# Designing a nanobody against a YozE SAM-like domain

The target is a YozE SAM-like domain-containing protein from Bacillota, possibly one domain of a longer chain.

Target sequence: MAKISFRNWIVKFESVDLPIGDLAKDIKTDSRFPKENDKEIIRRYLRNRRACKDAIETFENAWDYYLKSR

Starting nanobody: QVQLQESGGGLVQAGGSLKLSCTASGLVHRLILMGWFRQIARKKREFVASIFLIGGYTNYLDSVKGRFIISRDDAKNTLYLQMNSLKPEDTAVYYCAASDDAGSLTDPGSFNYWGQGTQVTVSS

The predicted pose of the binder on its target:
Amino acid sequence: MAKISFRNWIVKFESVDLPIGDLAKDIKTDSRFPKENDKEIIRRYLRNRRACKDAIETFENAWDYYLKSR
Amino acid sequence: QVQLQESGGGLVQAGGSLKLSCTASGLVHRLILMGWFRQIARKKREFVASIFLIGGYTNYLDSVKGRFIISRDDAKNTLYLQMNSLKPEDTAVYYCAASDDAGSLTDPGSFNYWGQGTQVTVSS
Repeated sequence: MAKISFRNWIVKFESVDLPIGDLAKDIKTDSRFPKENDKEIIRRYLRNRRACKDAIETFENAWDYYLKSR
Repeated sequence: QVQLQESGGGLVQAGGSLKLSCTASGLVHRLILMGWFRQIARKKREFVASIFLIGGYTNYLDSVKGRFIISRDDAKNTLYLQMNSLKPEDTAVYYCAASDDAGSLTDPGSFNYWGQGTQVTVSS
């Protein structure tokens, strides 16, 4: 299987009725979301977009799991 | 793929407690959802509890809230169901289930790996 990017992996959760679903929907519709598959670049982007503390925490949990699941 | 093996079932008196275990093996790092279902003969499998592995969010059937506790040991790839204040109506075959795909947290159709089941019998 081809290696999946975080962006393409996370958008699969858009229908989950939890905070990760909200994050996935936001990322799916964000045409400016970083193309780089890099944790720090994405974290900085989310901070610059004024993502709330809950969204940042959700991203941190998702990224850690993404690395384990691929 | 993923194999699930339940244990811990048995006979217990009403008001008693029992702890079920489910050990996952195989491609376990891809799992995102695990849960427990139960089935009384000739009826549909009933959702009992689930845990979303990203963040650890839990869901419970209303009738078991406060009595049952779902938990997971990541190091052992083992899911638990602590069942307290057991009632005769909790008598069923209990199934461990898991999913590597995003979907409903409670619908059995969203779970694509299943154990063989363990019998729990609660006597009056």

Numbering runs sequentially along each chain, not by an antibody scheme. The site combines helical residues (Trp9, Lys12, Phe13, Pro19, Ile20, Asn61, Ala62, Tyr65, Lys68, Ser69) with a loop (Ser15, Val16, Asp17, Leu18). Every structure and outcome here is computed, not measured at the bench.

Each candidate mutates the incumbent, the best design so far. Mutated positions always belong to the nanobody, and the residues they touch belong to the target.

## The helical face and its neighboring loop

Problem: Phe52 packs against target Phe13, Val16, Leu18 and Ile20, and Ile54 against Trp9, Phe13, Ile20, Asn61 and Tyr65. Gly103 grazes Val16. Does F52G/I54E/G103M improve, impair or maintain predicted binding?

Solution: It likely impairs it severely, and no reliable pose emerges. Removing a ring and putting a charge among nonpolar side chains probably both cost.

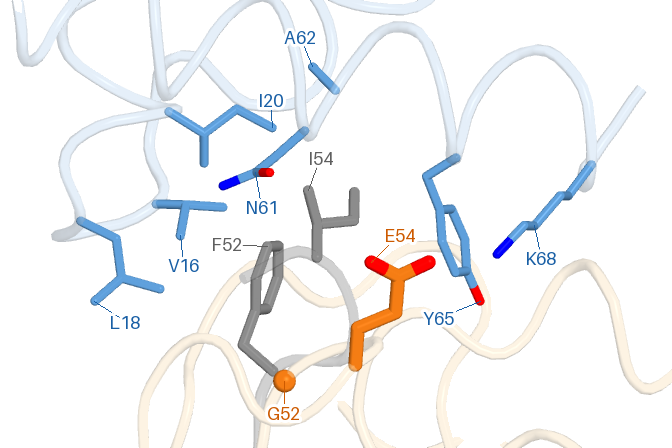
I54E and F52G overlaid on the incumbent's pose near target Val16, Leu18, Ile20 and Tyr65, with old side chains gray, new ones orange and target residues blue. Dashes in these pictures mark polar contacts in a single prediction; a bond that most other predictions lack is treated as absent in the text.

Problem: Leu33 has no steady contact, Leu53 rests on target Tyr65, and Ala102 on Phe13. True or false: L33E/L53F/A102P is predicted to favor binding.

Solution: True, and it becomes the incumbent. Glu33 makes no steady contact either, Phe53 keeps Tyr65, and Pro102 touches Lys12 as well as Phe13. Proline may stiffen CDR3, though the three mutations cannot be judged separately.

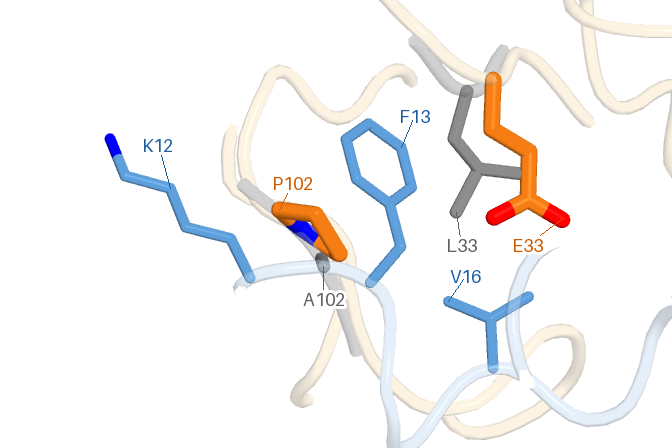
A102P and L33E, with target Lys12, Phe13 and Val16.

Problem: Arg30 grazes target Tyr65 and Ser69, Leu31 makes a backbone hydrogen bond to Tyr65, and Pro102 packs on Lys12 and Phe13. Is R30G/L31I/P102D deleterious to predicted binding?

Solution: Yes, strongly; the binder's placement becomes uncertain. Aspartate might pair with Lys12, but probably suits Phe13's ring poorly.

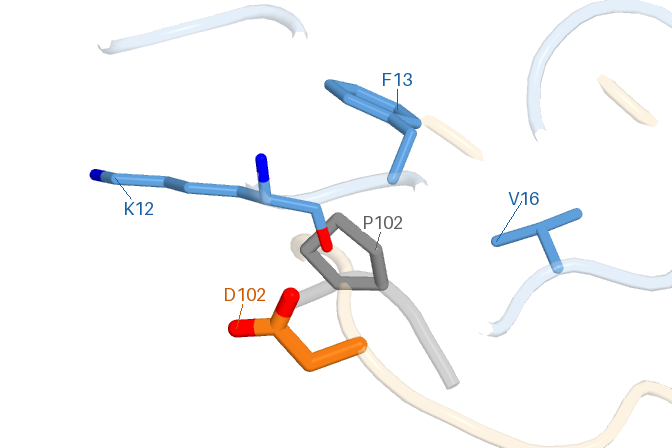
P102D overlaid on the incumbent's pose, with target Lys12, Phe13 and Val16.

## The patch around Phe13 and Ile20

Problem: Leu31 bonds to target Tyr65, while Phe52 covers Phe13, Val16, Leu18 and Ile20. What does L31I/F52L do to predicted binding?

Solution: It likely weakens it greatly, leaving no dependable pose. Both mutations preserve hydrophobicity, so shape probably matters: leucine lacks phenylalanine's broad face.

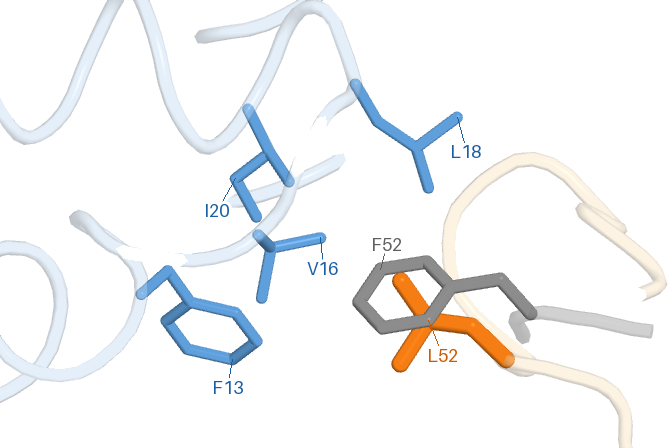
F52L, with target Phe13, Val16, Leu18 and Ile20.

Problem: Ile32 touches target Phe13 and Tyr65, Phe52 covers its nonpolar patch, and Leu105 meets Leu18. True or false: I32S/F52M/L105T should favor modelled binding.

Solution: False; it is far worse, with no settled pose. Serine and threonine offer less nonpolar surface, and flexible methionine may not replace a ring.

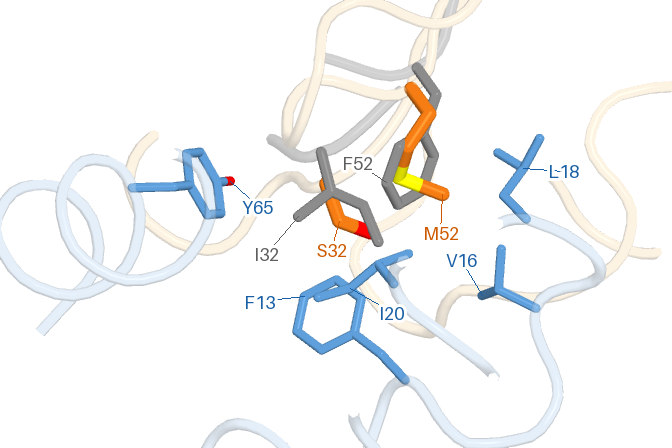
F52M and I32S, with target Phe13, Val16, Leu18, Ile20 and Tyr65.

Problem: Leu31 bonds to target Tyr65, Pro102 meets Lys12 and Phe13, and Ile54 nestles among Trp9, Phe13, Ile20, Asn61, Ala62 and Tyr65. Is L31Y/I54T/P102D predicted to be deleterious?

Solution: Yes, very, and the complex is poorly defined. Threonine keeps isoleucine's branching but may be too small and polar for this pocket.

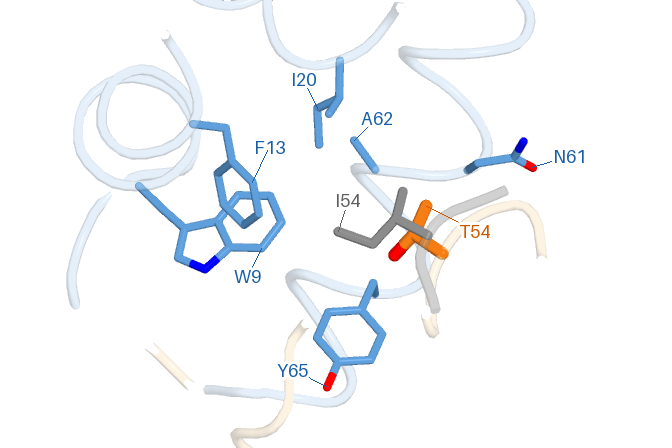
I54T overlaid on the incumbent's pose, with target Trp9, Phe13, Ile20 and Tyr65.

Problem: Ile54 fills that pocket, Tyr57 lies on target Leu18 and Pro19, and Pro102 on Lys12 and Phe13. Estimate the effect of I54L/Y57G/P102T on binding.

Solution: Predicted binding falls sharply, without a trustworthy pose. Leucine may fit the pocket badly, but losing the tyrosine or proline ring could equally be responsible.

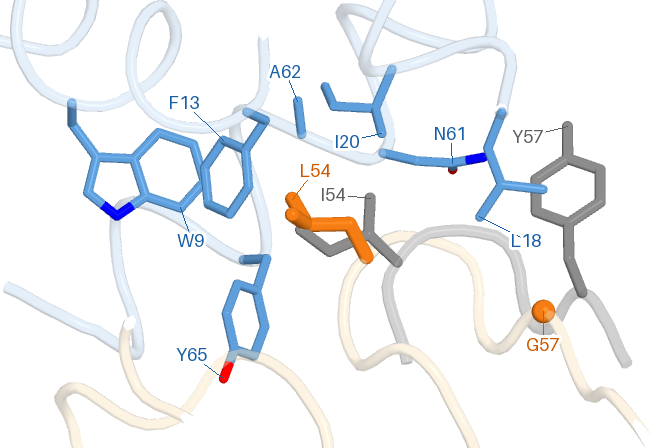
I54L and Y57G, with target Trp9, Phe13, Leu18, Ile20 and Tyr65.

## Around Tyr65

Problem: Ile32 packs against target Phe13 and Tyr65, while Gly56 has no steady partner. True or false: I32L/G56S is expected to favor binding.

Solution: True, and both mutations carry forward. Leu32 keeps both partners, Ser56 gains no steady one, and the binder's Leu105 now reaches Val16. The binder may seat slightly differently, but the contacts do not reveal which mutation helps.

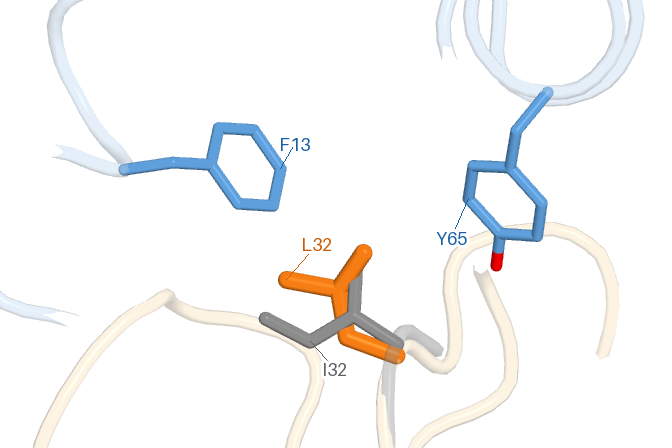
I32L, with target Phe13 and Tyr65.

Problem: Phe53 now only brushes target Tyr65, Ile54 occupies the pocket beside it, and Tyr57 covers Leu18 and Pro19. Is F53M/I54F/Y57R deleterious to modelled binding?

Solution: Yes, severely; no convincing arrangement appears. Phenylalanine may overfill the pocket, while arginine brings charge to a nonpolar surface.

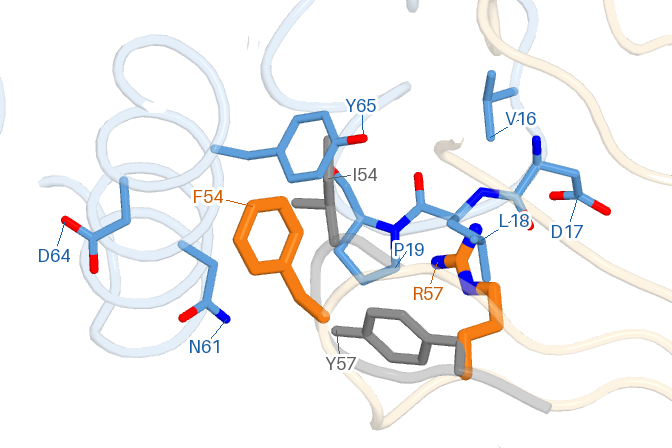
I54F and Y57R overlaid on the incumbent's pose, with target Leu18, Pro19, Asn61 and Tyr65.

Problem: His29 and Leu31 make backbone hydrogen bonds to target Tyr65. His29 also touches Ser69, and Leu32 meets Phe13 and Tyr65. Does H29F/L31I/L32I improve, impair or maintain predicted binding?

Solution: It likely impairs it greatly. Both isoleucines keep their positions' contacts and binder Phe53 packs on Tyr65, but Phe29 retains only Ser69 and binder Leu105 loses Val16. The missing backbone bond suggests that CDR1 shifts.

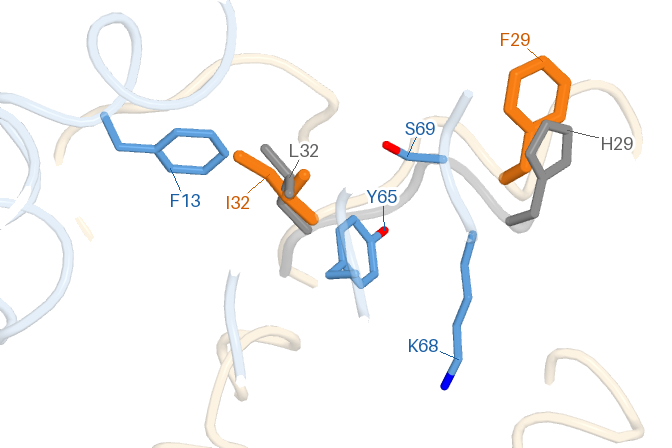
H29F and L32I, with target Phe13, Tyr65, Lys68 and Ser69.

Problem: Arg30 skims target Tyr65 and Ser69, Leu32 touches Phe13 and Tyr65, and Tyr57 covers Leu18 and Pro19. True or false: R30M/L32Y/Y57F would favor predicted binding.

Solution: False; it disfavors it, though less drastically than the previous candidate. Tyr32 and Phe57 keep the old partners, and Met30 has no steady one. Binder His29 loses Tyr65 and Ser69, and Leu105 loses Val16, perhaps because bulkier Tyr32 nudges the binder aside.

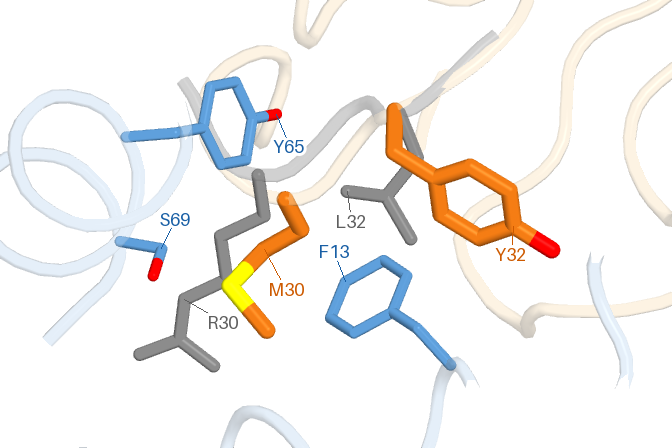
L32Y and R30M, with target Phe13, Tyr65 and Ser69.

## The stretch from Ser15 to Ile20

Problem: Phe52 spans target Phe13, Val16, Leu18 and Ile20, Phe53 brushes Tyr65, and Tyr57 covers Leu18 and Pro19. Is F52L/F53V/Y57F expected to harm binding?

Solution: Yes, greatly, and the pose is unresolved. Phe57 kept its contacts in the previous candidate, so suspicion falls more on F52L, already seen in a poor candidate, or F53V.

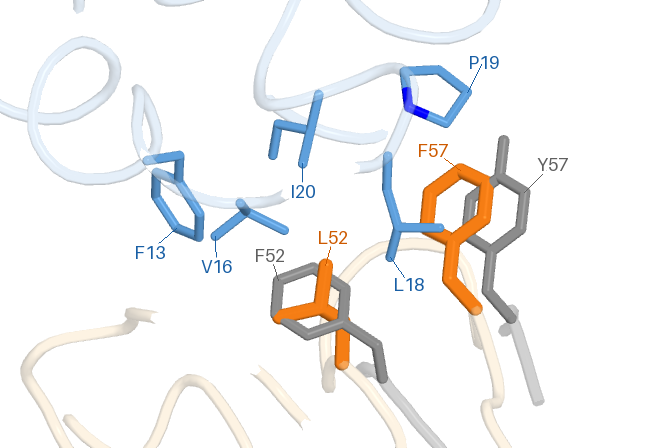
F52L and Y57F, with target Phe13, Val16, Leu18, Pro19 and Ile20.

Problem: Arg30 grazes target Tyr65 and Ser69, Tyr57 covers Leu18 and Pro19, and Leu105 touches Val16 and Leu18. How does R30Y/Y57R/L105N affect predicted binding?

Solution: It likely impairs it heavily; no clear binding mode remains. Both side chains flanking Leu18 become strongly polar, probably weakening its burial.

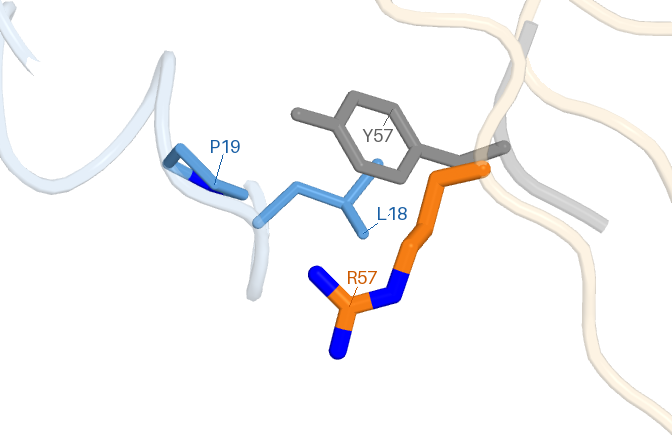
Y57R, with target Leu18 and Pro19.

Problem: Gly55 barely reaches target Asn61, and Leu105 packs on Val16 and Leu18. True or false: G55T/L105F would favor computed binding.

Solution: False; it strongly disfavors it, giving no reliable pose. Phenylalanine may be too bulky here, or CDR2 may need glycine's backbone freedom.

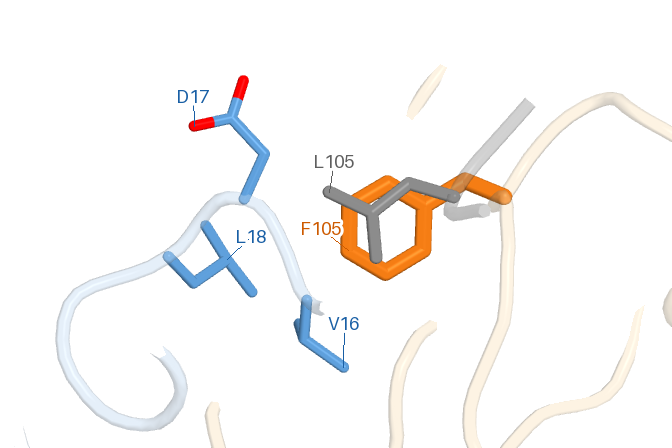
L105F, with target Val16, Asp17 and Leu18.

Problem: Gly55 skims target Asn61, Pro102 packs on Lys12 and Phe13, and Gly103 brushes Ser15 and Val16. Is G55N/P102E/G103N deleterious to predicted binding?

Solution: Yes, severely, with placement again uncertain. As with aspartate, an acid near Lys12 brings no evident benefit, and replacing two glycines and a proline may reshape the loops.

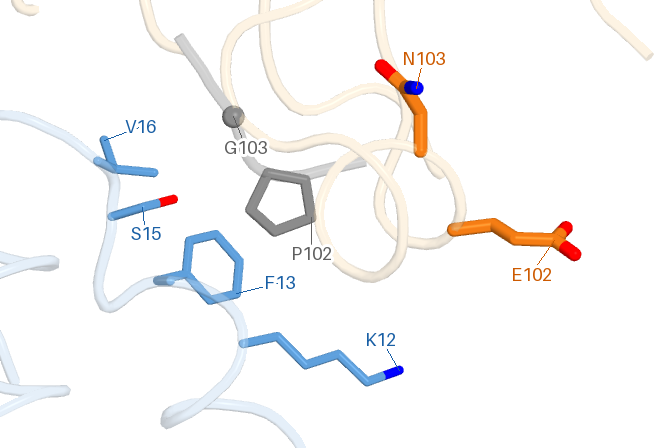
P102E and G103N overlaid on the incumbent's pose, with target Lys12, Phe13, Ser15 and Val16.

## The center and rim of the site

Problem: Leu32 rests on target Phe13 and Tyr65, and Gly103 grazes Ser15 and Val16. Does L32Y/G103H improve, impair or maintain modelled binding?

Solution: It likely impairs it greatly. Tyr32 adds a hydrogen bond to Trp9, His103 only brushes Val16, and binder Phe53 packs on Tyr65. Yet binder His29 loses its Tyr65 bond and Leu105 loses Val16, as with the earlier L32Y, suggesting that the ring disturbs the fit.

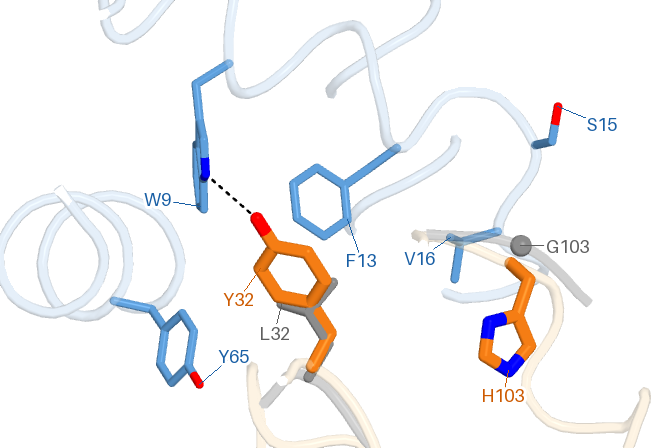
L32Y and G103H, with target Trp9, Phe13, Ser15, Val16 and Tyr65.

Problem: Gly55 lightly touches target Asn61, and Tyr57 covers Leu18 and Pro19. True or false: G55M/Y57N is predicted to favor binding.

Solution: False; it is much worse. Met55 reaches the target's Glu57, Thr58 and Asn61, and binder Phe53 meets Tyr65. However, Asn57 loses Pro19 and binder His29 loses its Tyr65 bond. The added rim contacts apparently cannot compensate.

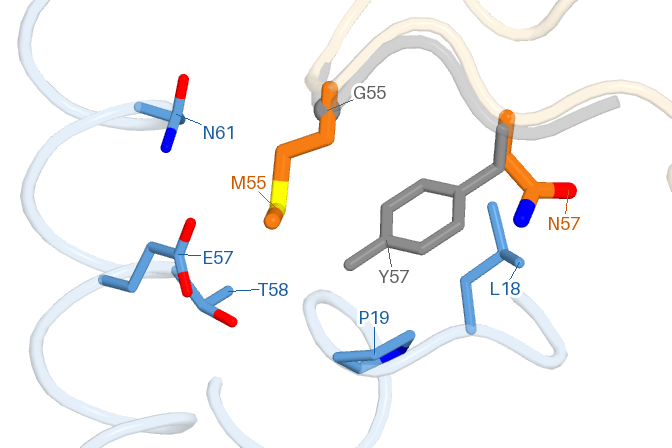
G55M and Y57N, with target Leu18, Pro19, Glu57, Thr58 and Asn61.

Problem: Tyr57 and Leu105 share target Leu18 and touch Pro19 and Val16, respectively. Is Y57N/L105R deleterious to predicted binding?

Solution: Yes, strongly. Asn57 and Arg105 each keep only Leu18. Nonpolar coverage seems to matter more than any attraction between arginine and nearby target Asp17.

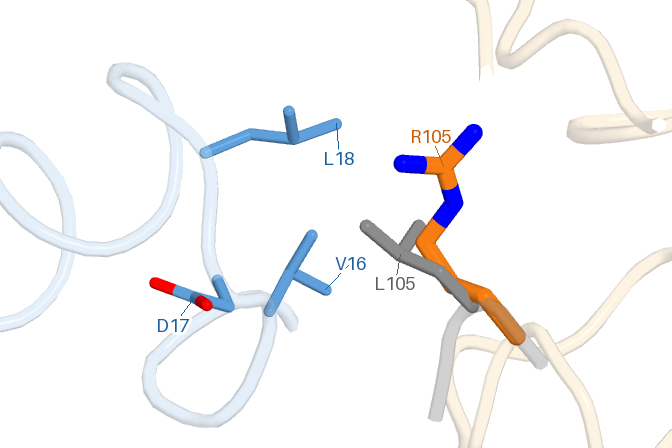
L105R, with target Val16, Asp17 and Leu18.

Problem: Leu32 bridges target Phe13 and Tyr65, while Gly103 skims Ser15 and Val16. Estimate the effect of L32P/G103T on binding.

Solution: Predicted binding drops steeply. Pro32 loses Tyr65, probably for lack of reach. Thr103 packs on Ser15, but binder Pro102 trades Lys12 for Val16 and Leu105 loses Val16, suggesting that CDR3 moves.

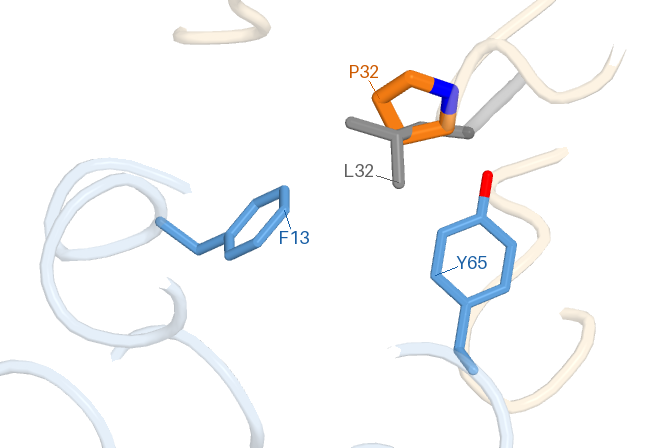
L32P, with target Phe13 and Tyr65.

## What the target wants

The best design carries I32L/L33E/L53F/G56S/A102P. Its predicted binding is far better than the start's, with a moderately confident interface.

Final sequence: QVQLQESGGGLVQAGGSLKLSCTASGLVHRLLEMGWFRQIARKKREFVASIFFIGSYTNYLDSVKGRFIISRDDAKNTLYLQMNSLKPEDTAVYYCAASDDPGSLTDPGSFNYWGQGTQVTVSS

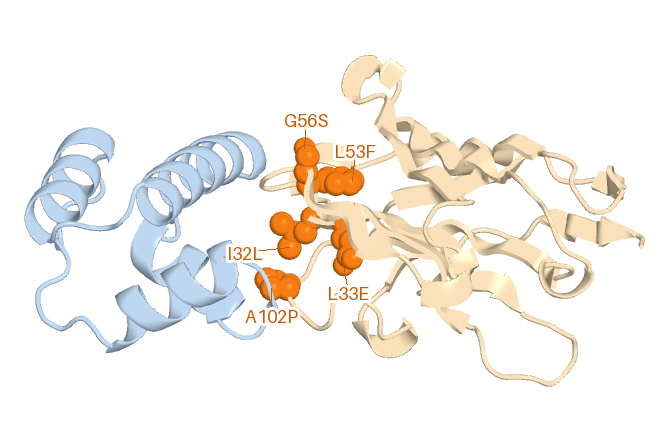
The final complex, with the target pale blue, the binder pale orange and side chains that differ from the start as orange spheres.

Because mutations always come in groups, each preference is an inference. The predictions favor a closely fitted hydrophobic center: aromatic Phe52 over target Phe13, Val16, Leu18 and Ile20, branched Ile54 in the pocket by Trp9, and Leu32 bridging Phe13 and Tyr65.

Around it, they favor Tyr57's ring on target Leu18 and Pro19, aliphatic Leu105 on Val16 and Leu18, and compact Pro102 on Lys12 and Phe13. The binder's His29 and Leu31 hold Tyr65 through backbone hydrogen bonds.

The predictions argue against charged or small polar replacements at these packing positions, extra bulk at binder positions 32, 54 and 105, and replacing Gly55 or Gly103. Even conservative swaps deserve caution, and a new contact seems to be worth little when established ones are lost.